# Substitutions in an antibody Fv against a Nitrospira BolA family protein

The target was a BolA family transcriptional regulator from Nitrospira.

Target sequence: MAGKFLRTDRTSRGGLVITEETLTDYIRKGMPDAAVTVTDRTGTGDHLKVFVISSAFEGKTLLDRHRMIYQALDVPLKDGRIHALELTAKTPEETGKTSD

Starting Fv: VH: EVQLVQSGAEVKKPGESLKISCKGSGYIFLLNNVGWVRQMPGKGLEWMGMIIPLVSHTRYSPSFQGQVTISADKSITTAYLQWSSLKASDTAMYYCARELIEDSDLKLDPWGQGTLVTVSS VL: DIVMTQTPLSSPVTLGQPASISCRSSQSLLGEDGNSYLSWLQQRPGQPPRLLIYKASNRASGVPDRFSGSGAGTDFTLKISRVEAEDVGVYYCMQQMGDTLTFGGGTKVEIK

The two are predicted to dock like this:
Amino acid sequence: MAGKFLRTDRTSRGGLVITEETLTDYIRKGMPDAAVTVTDRTGTGDHLKVFVISSAFEGKTLLDRHRMIYQALDVPLKDGRIHALELTAKTPEETGKTSD
Amino acid sequence: EVQLVQSGAEVKKPGESLKISCKGSGYIFLLNNVGWVRQMPGKGLEWMGMIIPLVSHTRYSPSFQGQVTISADKSITTAYLQWSSLKASDTAMYYCARELIEDSDLKLDPWGQGTLVTVSS
Amino acid sequence: DIVMTQTPLSSPVTLGQPASISCRSSQSLLGEDGNSYLSWLQQRPGQPPRLLIYKASNRASGVPDRFSGSGAGTDFTLKISRVEAEDVGVYYCMQQMGDTLTFGGGTKVEIK
Repeated sequence: MAGKFLRTDRTSRGGLVITEETLTDYIRKGMPDAAVTVTDRTGTGDHLKVFVISSAFEGKTLLDRHRMIYQALDVPLKDGRIHALELTAKTPEETGKTSD
Repeated sequence: EVQLVQSGAEVKKPGESLKISCKGSGYIFLLNNVGWVRQMPGKGLEWMGMIIPLVSHTRYSPSFQGQVTISADKSITTAYLQWSSLKASDTAMYYCARELIEDSDLKLDPWGQGTLVTVSS
Repeated sequence: DIVMTQTPLSSPVTLGQPASISCRSSQSLLGEDGNSYLSWLQQRPGQPPRLLIYKASNRASGVPDRFSGSGAGTDFTLKISRVEAEDVGVYYCMQQMGDTLTFGGGTKVEIK
């Protein structure tokens, strides 16, 4: 499929939006073990806070982790389903060390 | 510390091209976005658009789509605003600002010092 | 686009007295997380804008506590408890809920 007419969910606003399930599917293509949490902070479906936990981040800089997530989400970024992203990218080990 | 330094003032004629710059320092350029804001003489602020330098993704306000080009050179931590053919109505002050997304908020902070563009025959 | 309306257009204030600036949005700026996504900027004469307040009421780093923001949803207020000479300038509200960032028309604060 070469076109940009992929099936997507729609909100009550009638625009193209991305579901957490679909966003997770994009990320898991390159990071199969990823645990993904998506928060739609505005209620508009396109200003998203995305929290990704994956072992694929082991040994990766913060910059590389961000690049990996942006690359995974290239399609919804380019088609306008995502306007703004706040990213958190951690390994499973890093989430277990939340105390001081 | 965290700074955005813009290129100097420009005096141009209608029909000429122009590319102005905004160099970031004191922060990790590729983990932040850059926005461009126009302020026409004696007027308020208008968001023109932005770039995500890490992946060269741009988004424009509908009023500016097709009127300007936003780009970045990651190797020198610099964003650009570009016109292929200036009009007298492009006379304005142009600011860049870091678009920082943190604490569930988008912040325009800091701002560059501005680049005055004057277009007159 | 979300239209932002500021009042007054000009606010001459006696030095040391309070100033109050209103901003109204055409759509709610209340997010699902309970925050209102409204910022206040200050532009002193001949200077670039500077962030003062984010998420309606949070002061940015280095902003004096005489500046305070309040309000939620569609109605917001910026207060300066005791206006100082350095507070002269134009104040803008800004929203980030819509597809684009939009600003209010500005309120000029000046010493009378």

All structures and effects on binding described here were computed, and none was measured experimentally.

## The VL loops

VL D99R, in CDR-L3, gave a predicted gain over the starting design and became the reference. (Numbering is sequential along each chain, and residues without VH or VL belong to the target.) The aspartate had formed a salt bridge with Arg13 but lay near the negative Asp46. Arginine paired with Asp46 instead, stayed against His83, and added hydrogen bonds to His83 and the Gly80 backbone. Relief of charge repulsion probably contributed, as may new hydrogen bonds from VH His57 and VH Arg59 to the target backbone.

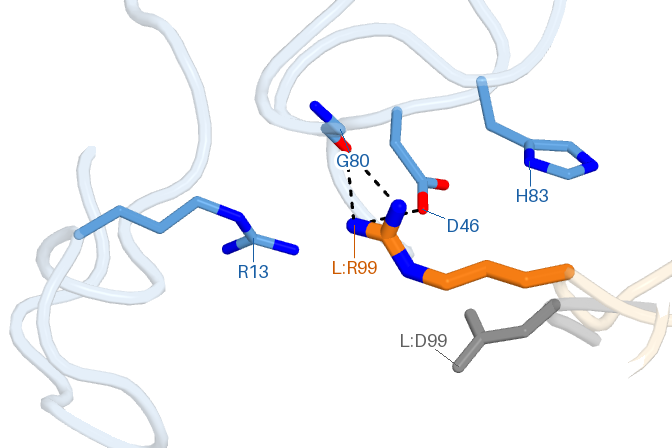
VL D99R, with the old side chain in gray, the new one in orange, and target Arg13, Asp46, Gly80 and His83 in blue. In every panel, a dashed line is a polar contact in that particular model; a bond that most other predictions lack is treated as absent in the text.

Adding VL E32L in CDR-L1 produced a better predicted binder, which took over as the reference. Leucine preserved the glutamate's main-chain hydrogen bond with Arg41 and its contact with Gly43. The likely benefit was the removal of a negative charge beside Asp40.

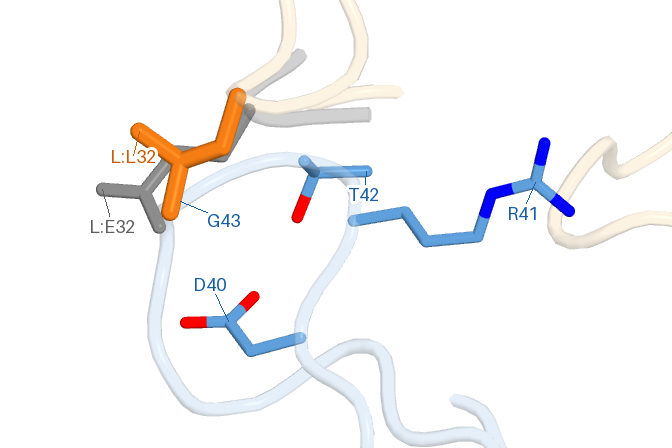
VL E32L beside target Asp40, Arg41 and Gly43.

VL M97H, in CDR-L3, caused a large predicted loss. Methionine had rested against Thr42 and Thr44, whereas histidine reached only Thr42, hydrogen bonding to its backbone. The main-chain bond between VL Asp33 and Arg41 also disappeared. A flexible nonpolar chain may follow this target loop better than a rigid polar ring.

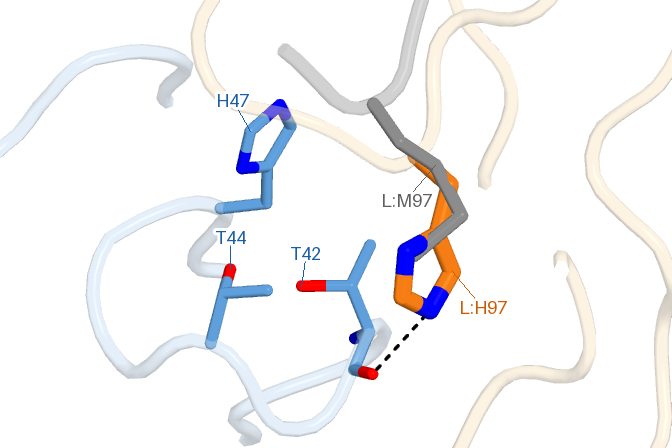
VL M97H with target Thr42, Thr44 and His47.

## CDR-H1 and CDR-L1

The design carrying VH L31K ranked lower than the reference. This CDR-H1 leucine had lain against Leu62, Leu63 and His66 on a target helix. Lysine still touched the leucines but no longer met His66, and its charge was probably ill suited to so nonpolar a patch.

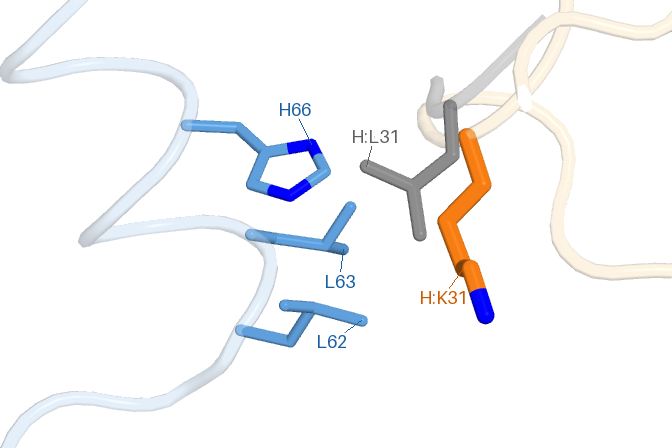
VH L31K facing target Leu62, Leu63 and His66.

VL L32N left the ranking essentially unchanged, and leucine was retained. Asparagine kept the contacts with Arg41 and Gly43 and added a hydrogen bond to the Asp40 backbone, while VL Asp33 lost its bond to Arg41. That polar and nonpolar neutral residues fared alike suggested that the earlier gain here came from removing the charge.

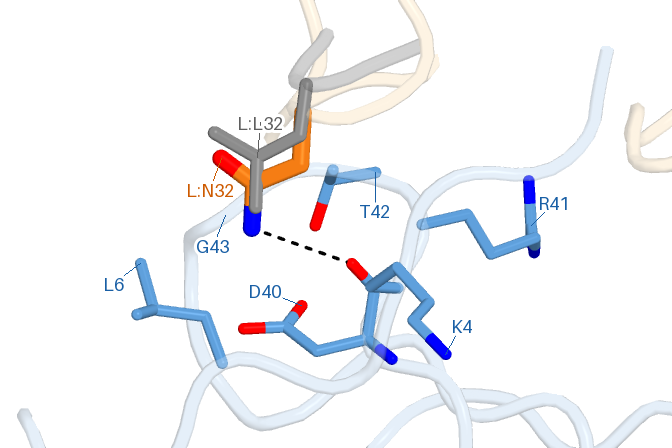
VL L32N along target Asp40, Arg41, Thr42 and Gly43.

With VH L31I, the Fv was a poorer predicted binder. Isoleucine maintained contact with Leu62 and His66 but gave up Leu63. Because the two isomers are similarly hydrophobic, shape was the likelier cause: isoleucine branches closer to the backbone and may cover the helix less well.

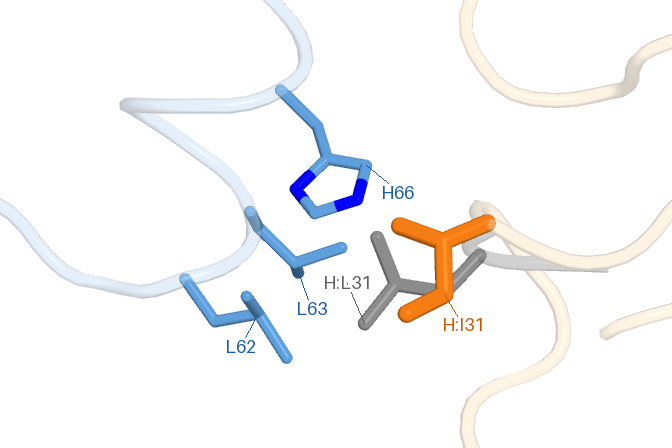
VH L31I against target Leu62, Leu63 and His66.

## The VH loops

VH S104F, in CDR-H3, ranked about level with the reference and was not carried forward. Like serine, phenylalanine touched Arg41 and bonded to Glu86 through its own backbone. It also reached Thr39 and Lys49, and VH Asp103 gained a salt bridge with Arg41. The contacts did not explain why these additions brought no advantage.

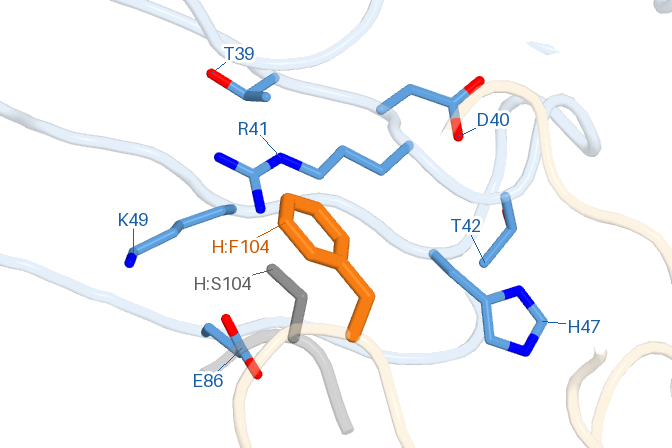
VH S104F among target Thr39, Arg41, Lys49 and Glu86.

At the same position, VH S104D led to a predicted loss. Aspartate retained the serine's contacts and formed a salt bridge with Arg41, but it also brought a negative charge close to Glu86. That repulsion, together with the cost of stripping water from a carboxylate, may have outweighed the new pairing.

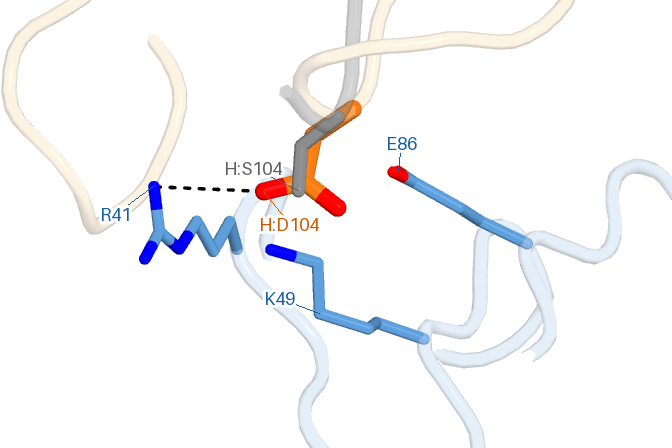
VH S104D with target Arg41, Lys49 and Glu86.

VH I52L, in CDR-H2, ranked far lower. Both isomers contacted Tyr70, so the direct contact did not account for the result. Elsewhere, VH His57 parted from Lys78, VH Arg59 from the Ile82 backbone and VH Ser104 from Arg41, hinting that the altered branching disturbed how the Fv sat on the target.

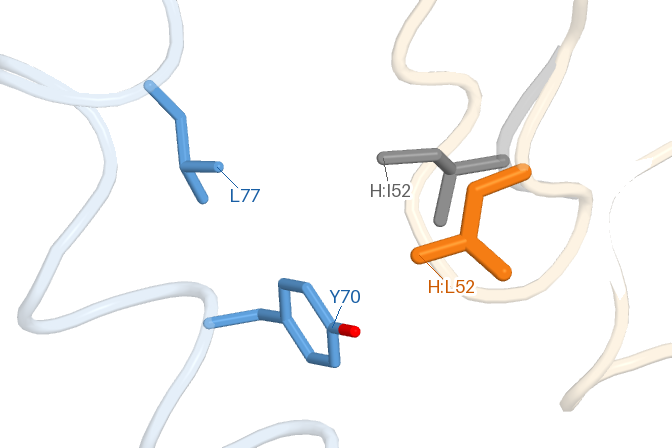
VH I52L near target Tyr70 and Leu77.

A predicted loss followed VH I101Y in CDR-H3. In the reference, isoleucine lay across Ala84 and Glu86 on a target strand, while tyrosine touched only Ala84. The bond from VL Asp33 to Arg41 was lost as well. The larger, flat ring presumably fitted the strand less well than a compact aliphatic group.

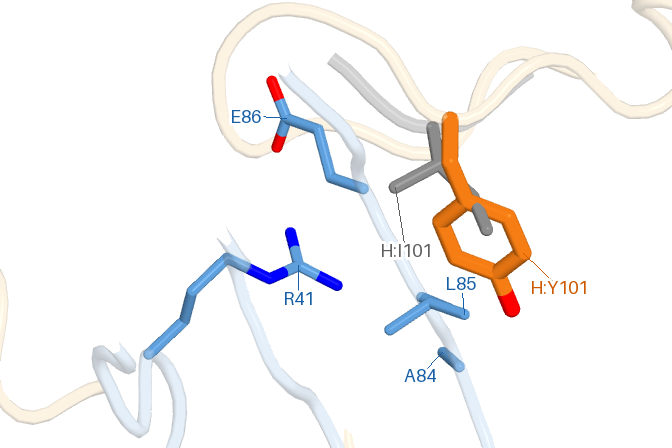
VH I101Y with target Ala84, Leu85 and Glu86.

VH L54F made the design a much poorer predicted binder. This CDR-H2 leucine had nestled against His66, Arg67 and Tyr70 on the helical surface. Phenylalanine kept those neighbors and added Leu63, so lost contacts were not the explanation. The ring may have been too bulky to sit comfortably there.

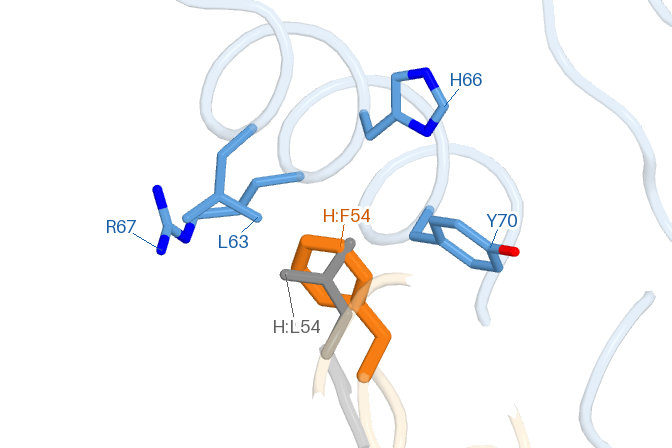
VH L54F against target Leu63, His66, Arg67 and Tyr70.

VH E102P, in CDR-H3, lowered the ranking. Neither glutamate nor proline did more than graze Glu86. However, the backbones of VH Asp103 and VH Ser104 lost their hydrogen bonds to Glu86, and VL Gln96 lost its bond to His47. Proline restricts main-chain geometry and probably acted by reshaping the loop.

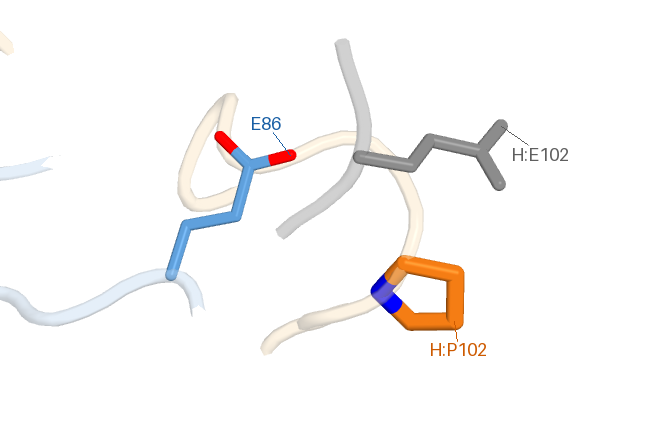
VH E102P and target Glu86.

For VH I52Y, the predicted loss was large. Tyrosine kept the isoleucine's contact with Tyr70 and added a hydrogen bond to His66, but VH Leu54 came away from Tyr70 and VH His57 from Lys78. Together with the leucine variant, this suggested that the surrounding interface depended on the particular shape of isoleucine.

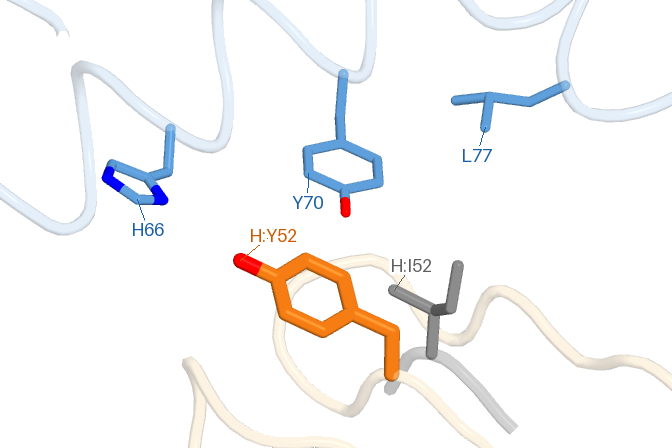
VH I52Y with target His66, Tyr70 and Leu77.

The VH L31N design ranked far below the reference. Asparagine stayed against Leu63, lost Leu62, and exchanged packing against His66 for a hydrogen bond. Each replacement at this position had thus given up a different part of the helical patch, implying that leucine was favored because it spanned the whole.

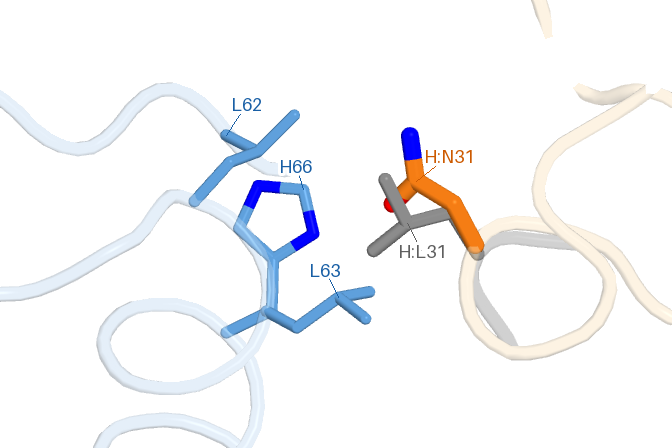
VH L31N beside target Leu62, Leu63 and His66.

VH R59F, in CDR-H2, yielded a far poorer predicted binder. Arginine had lain against His83 and hydrogen bonded both to it and to the backbones of Leu77 and Ile82. Phenylalanine preserved only the packing against His83. Its lack of side-chain hydrogen-bond donors was the most plausible cause.

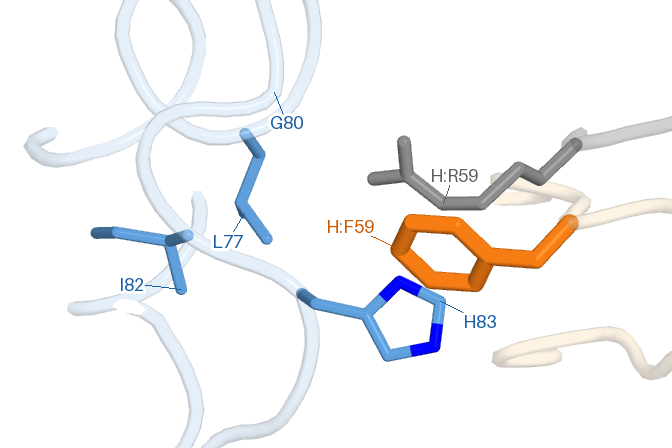
VH R59F with target Leu77, Ile82 and His83.

VH L54Y brought a large predicted loss. The tyrosine could not be placed reliably, so its contacts could not be compared with those of leucine at His66, Arg67 and Tyr70. Alongside the phenylalanine variant, the outcome suggested poor tolerance of aromatic rings here.

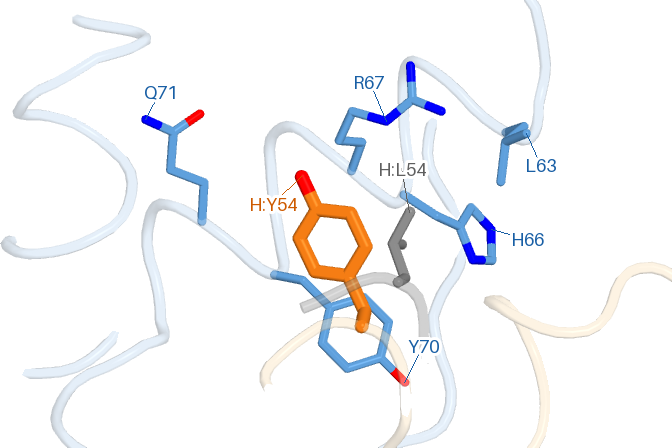
VH L54Y with target His66, Arg67 and Tyr70.

VH L106I, in CDR-H3, ranked higher and became the reference. Leucine had made no consistent contact with the target, whereas isoleucine settled against His47 and Ala84, probably because its branching directed nonpolar surface toward these strand residues. VL Leu32 also gained a main-chain bond with Thr42, although the salt bridge between VL Arg99 and Asp46 was lost.

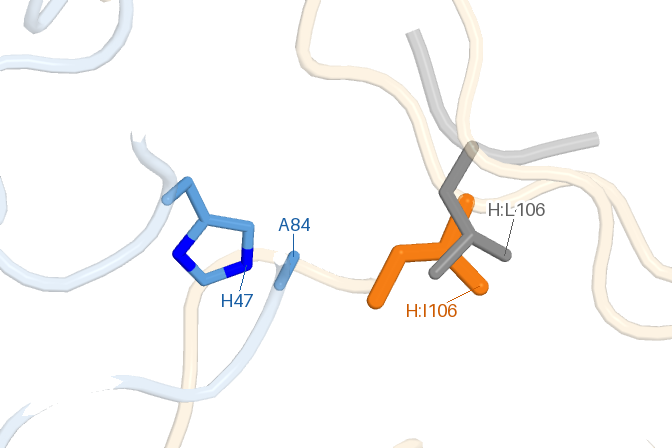
VH L106I beside target His47 and Ala84.

## The interface as a whole

The highest-ranked design was VL D99R + VL E32L + VH L106I. It was a far better predicted binder than the starting Fv, and its interface was modelled with confidence.

Its sequence: VH: EVQLVQSGAEVKKPGESLKISCKGSGYIFLLNNVGWVRQMPGKGLEWMGMIIPLVSHTRYSPSFQGQVTISADKSITTAYLQWSSLKASDTAMYYCARELIEDSDIKLDPWGQGTLVTVSS VL: DIVMTQTPLSSPVTLGQPASISCRSSQSLLGLDGNSYLSWLQQRPGQPPRLLIYKASNRASGVPDRFSGSGAGTDFTLKISRVEAEDVGVYYCMQQMGRTLTFGGGTKVEIK

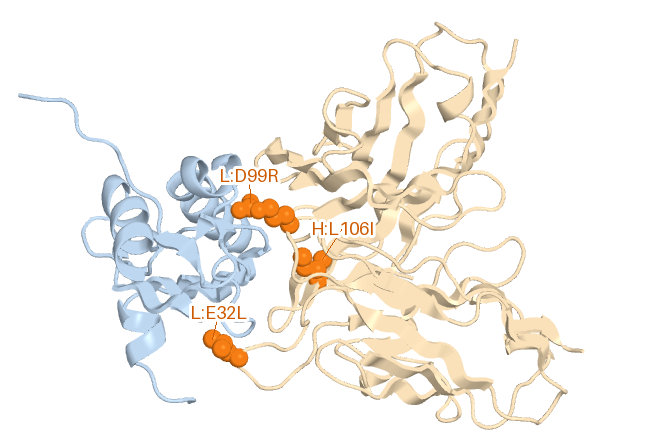
The whole complex, with the target in pale blue, the Fv in pale orange and the side chains that differ from the start as orange spheres.

On the target's helical surface, the predictions favored aliphatic side chains of specific shape: VH Leu31 across Leu62, Leu63 and His66, with VH Ile52 and VH Leu54 around Tyr70. On the strands near His47 and Ala84, they favored isoleucine at VH 101 and VH 106, while flexible VL Met97 suited the loop at Thr42 and Thr44.

Near His83, arginine was preferred at VH 59, apparently as a hydrogen-bond donor, and at VL 99, where shedding the acid may have mattered more than the salt bridge. VL 32 and VH 104 hydrogen bonded through their backbones and tolerated quite different neutral side chains.

The predictions disfavored acids at VL 32, VL 99 and VH 104, each close to a target carboxylate. They also disfavored polar or charged residues at VH 31, rings at VH 52, VH 54, VH 59, VH 101 and VL 97, and proline at VH 102. Even leucine and isoleucine were not interchangeable in predicted binding, with leucine preferred at VH 31 and isoleucine at VH 52 and VH 106.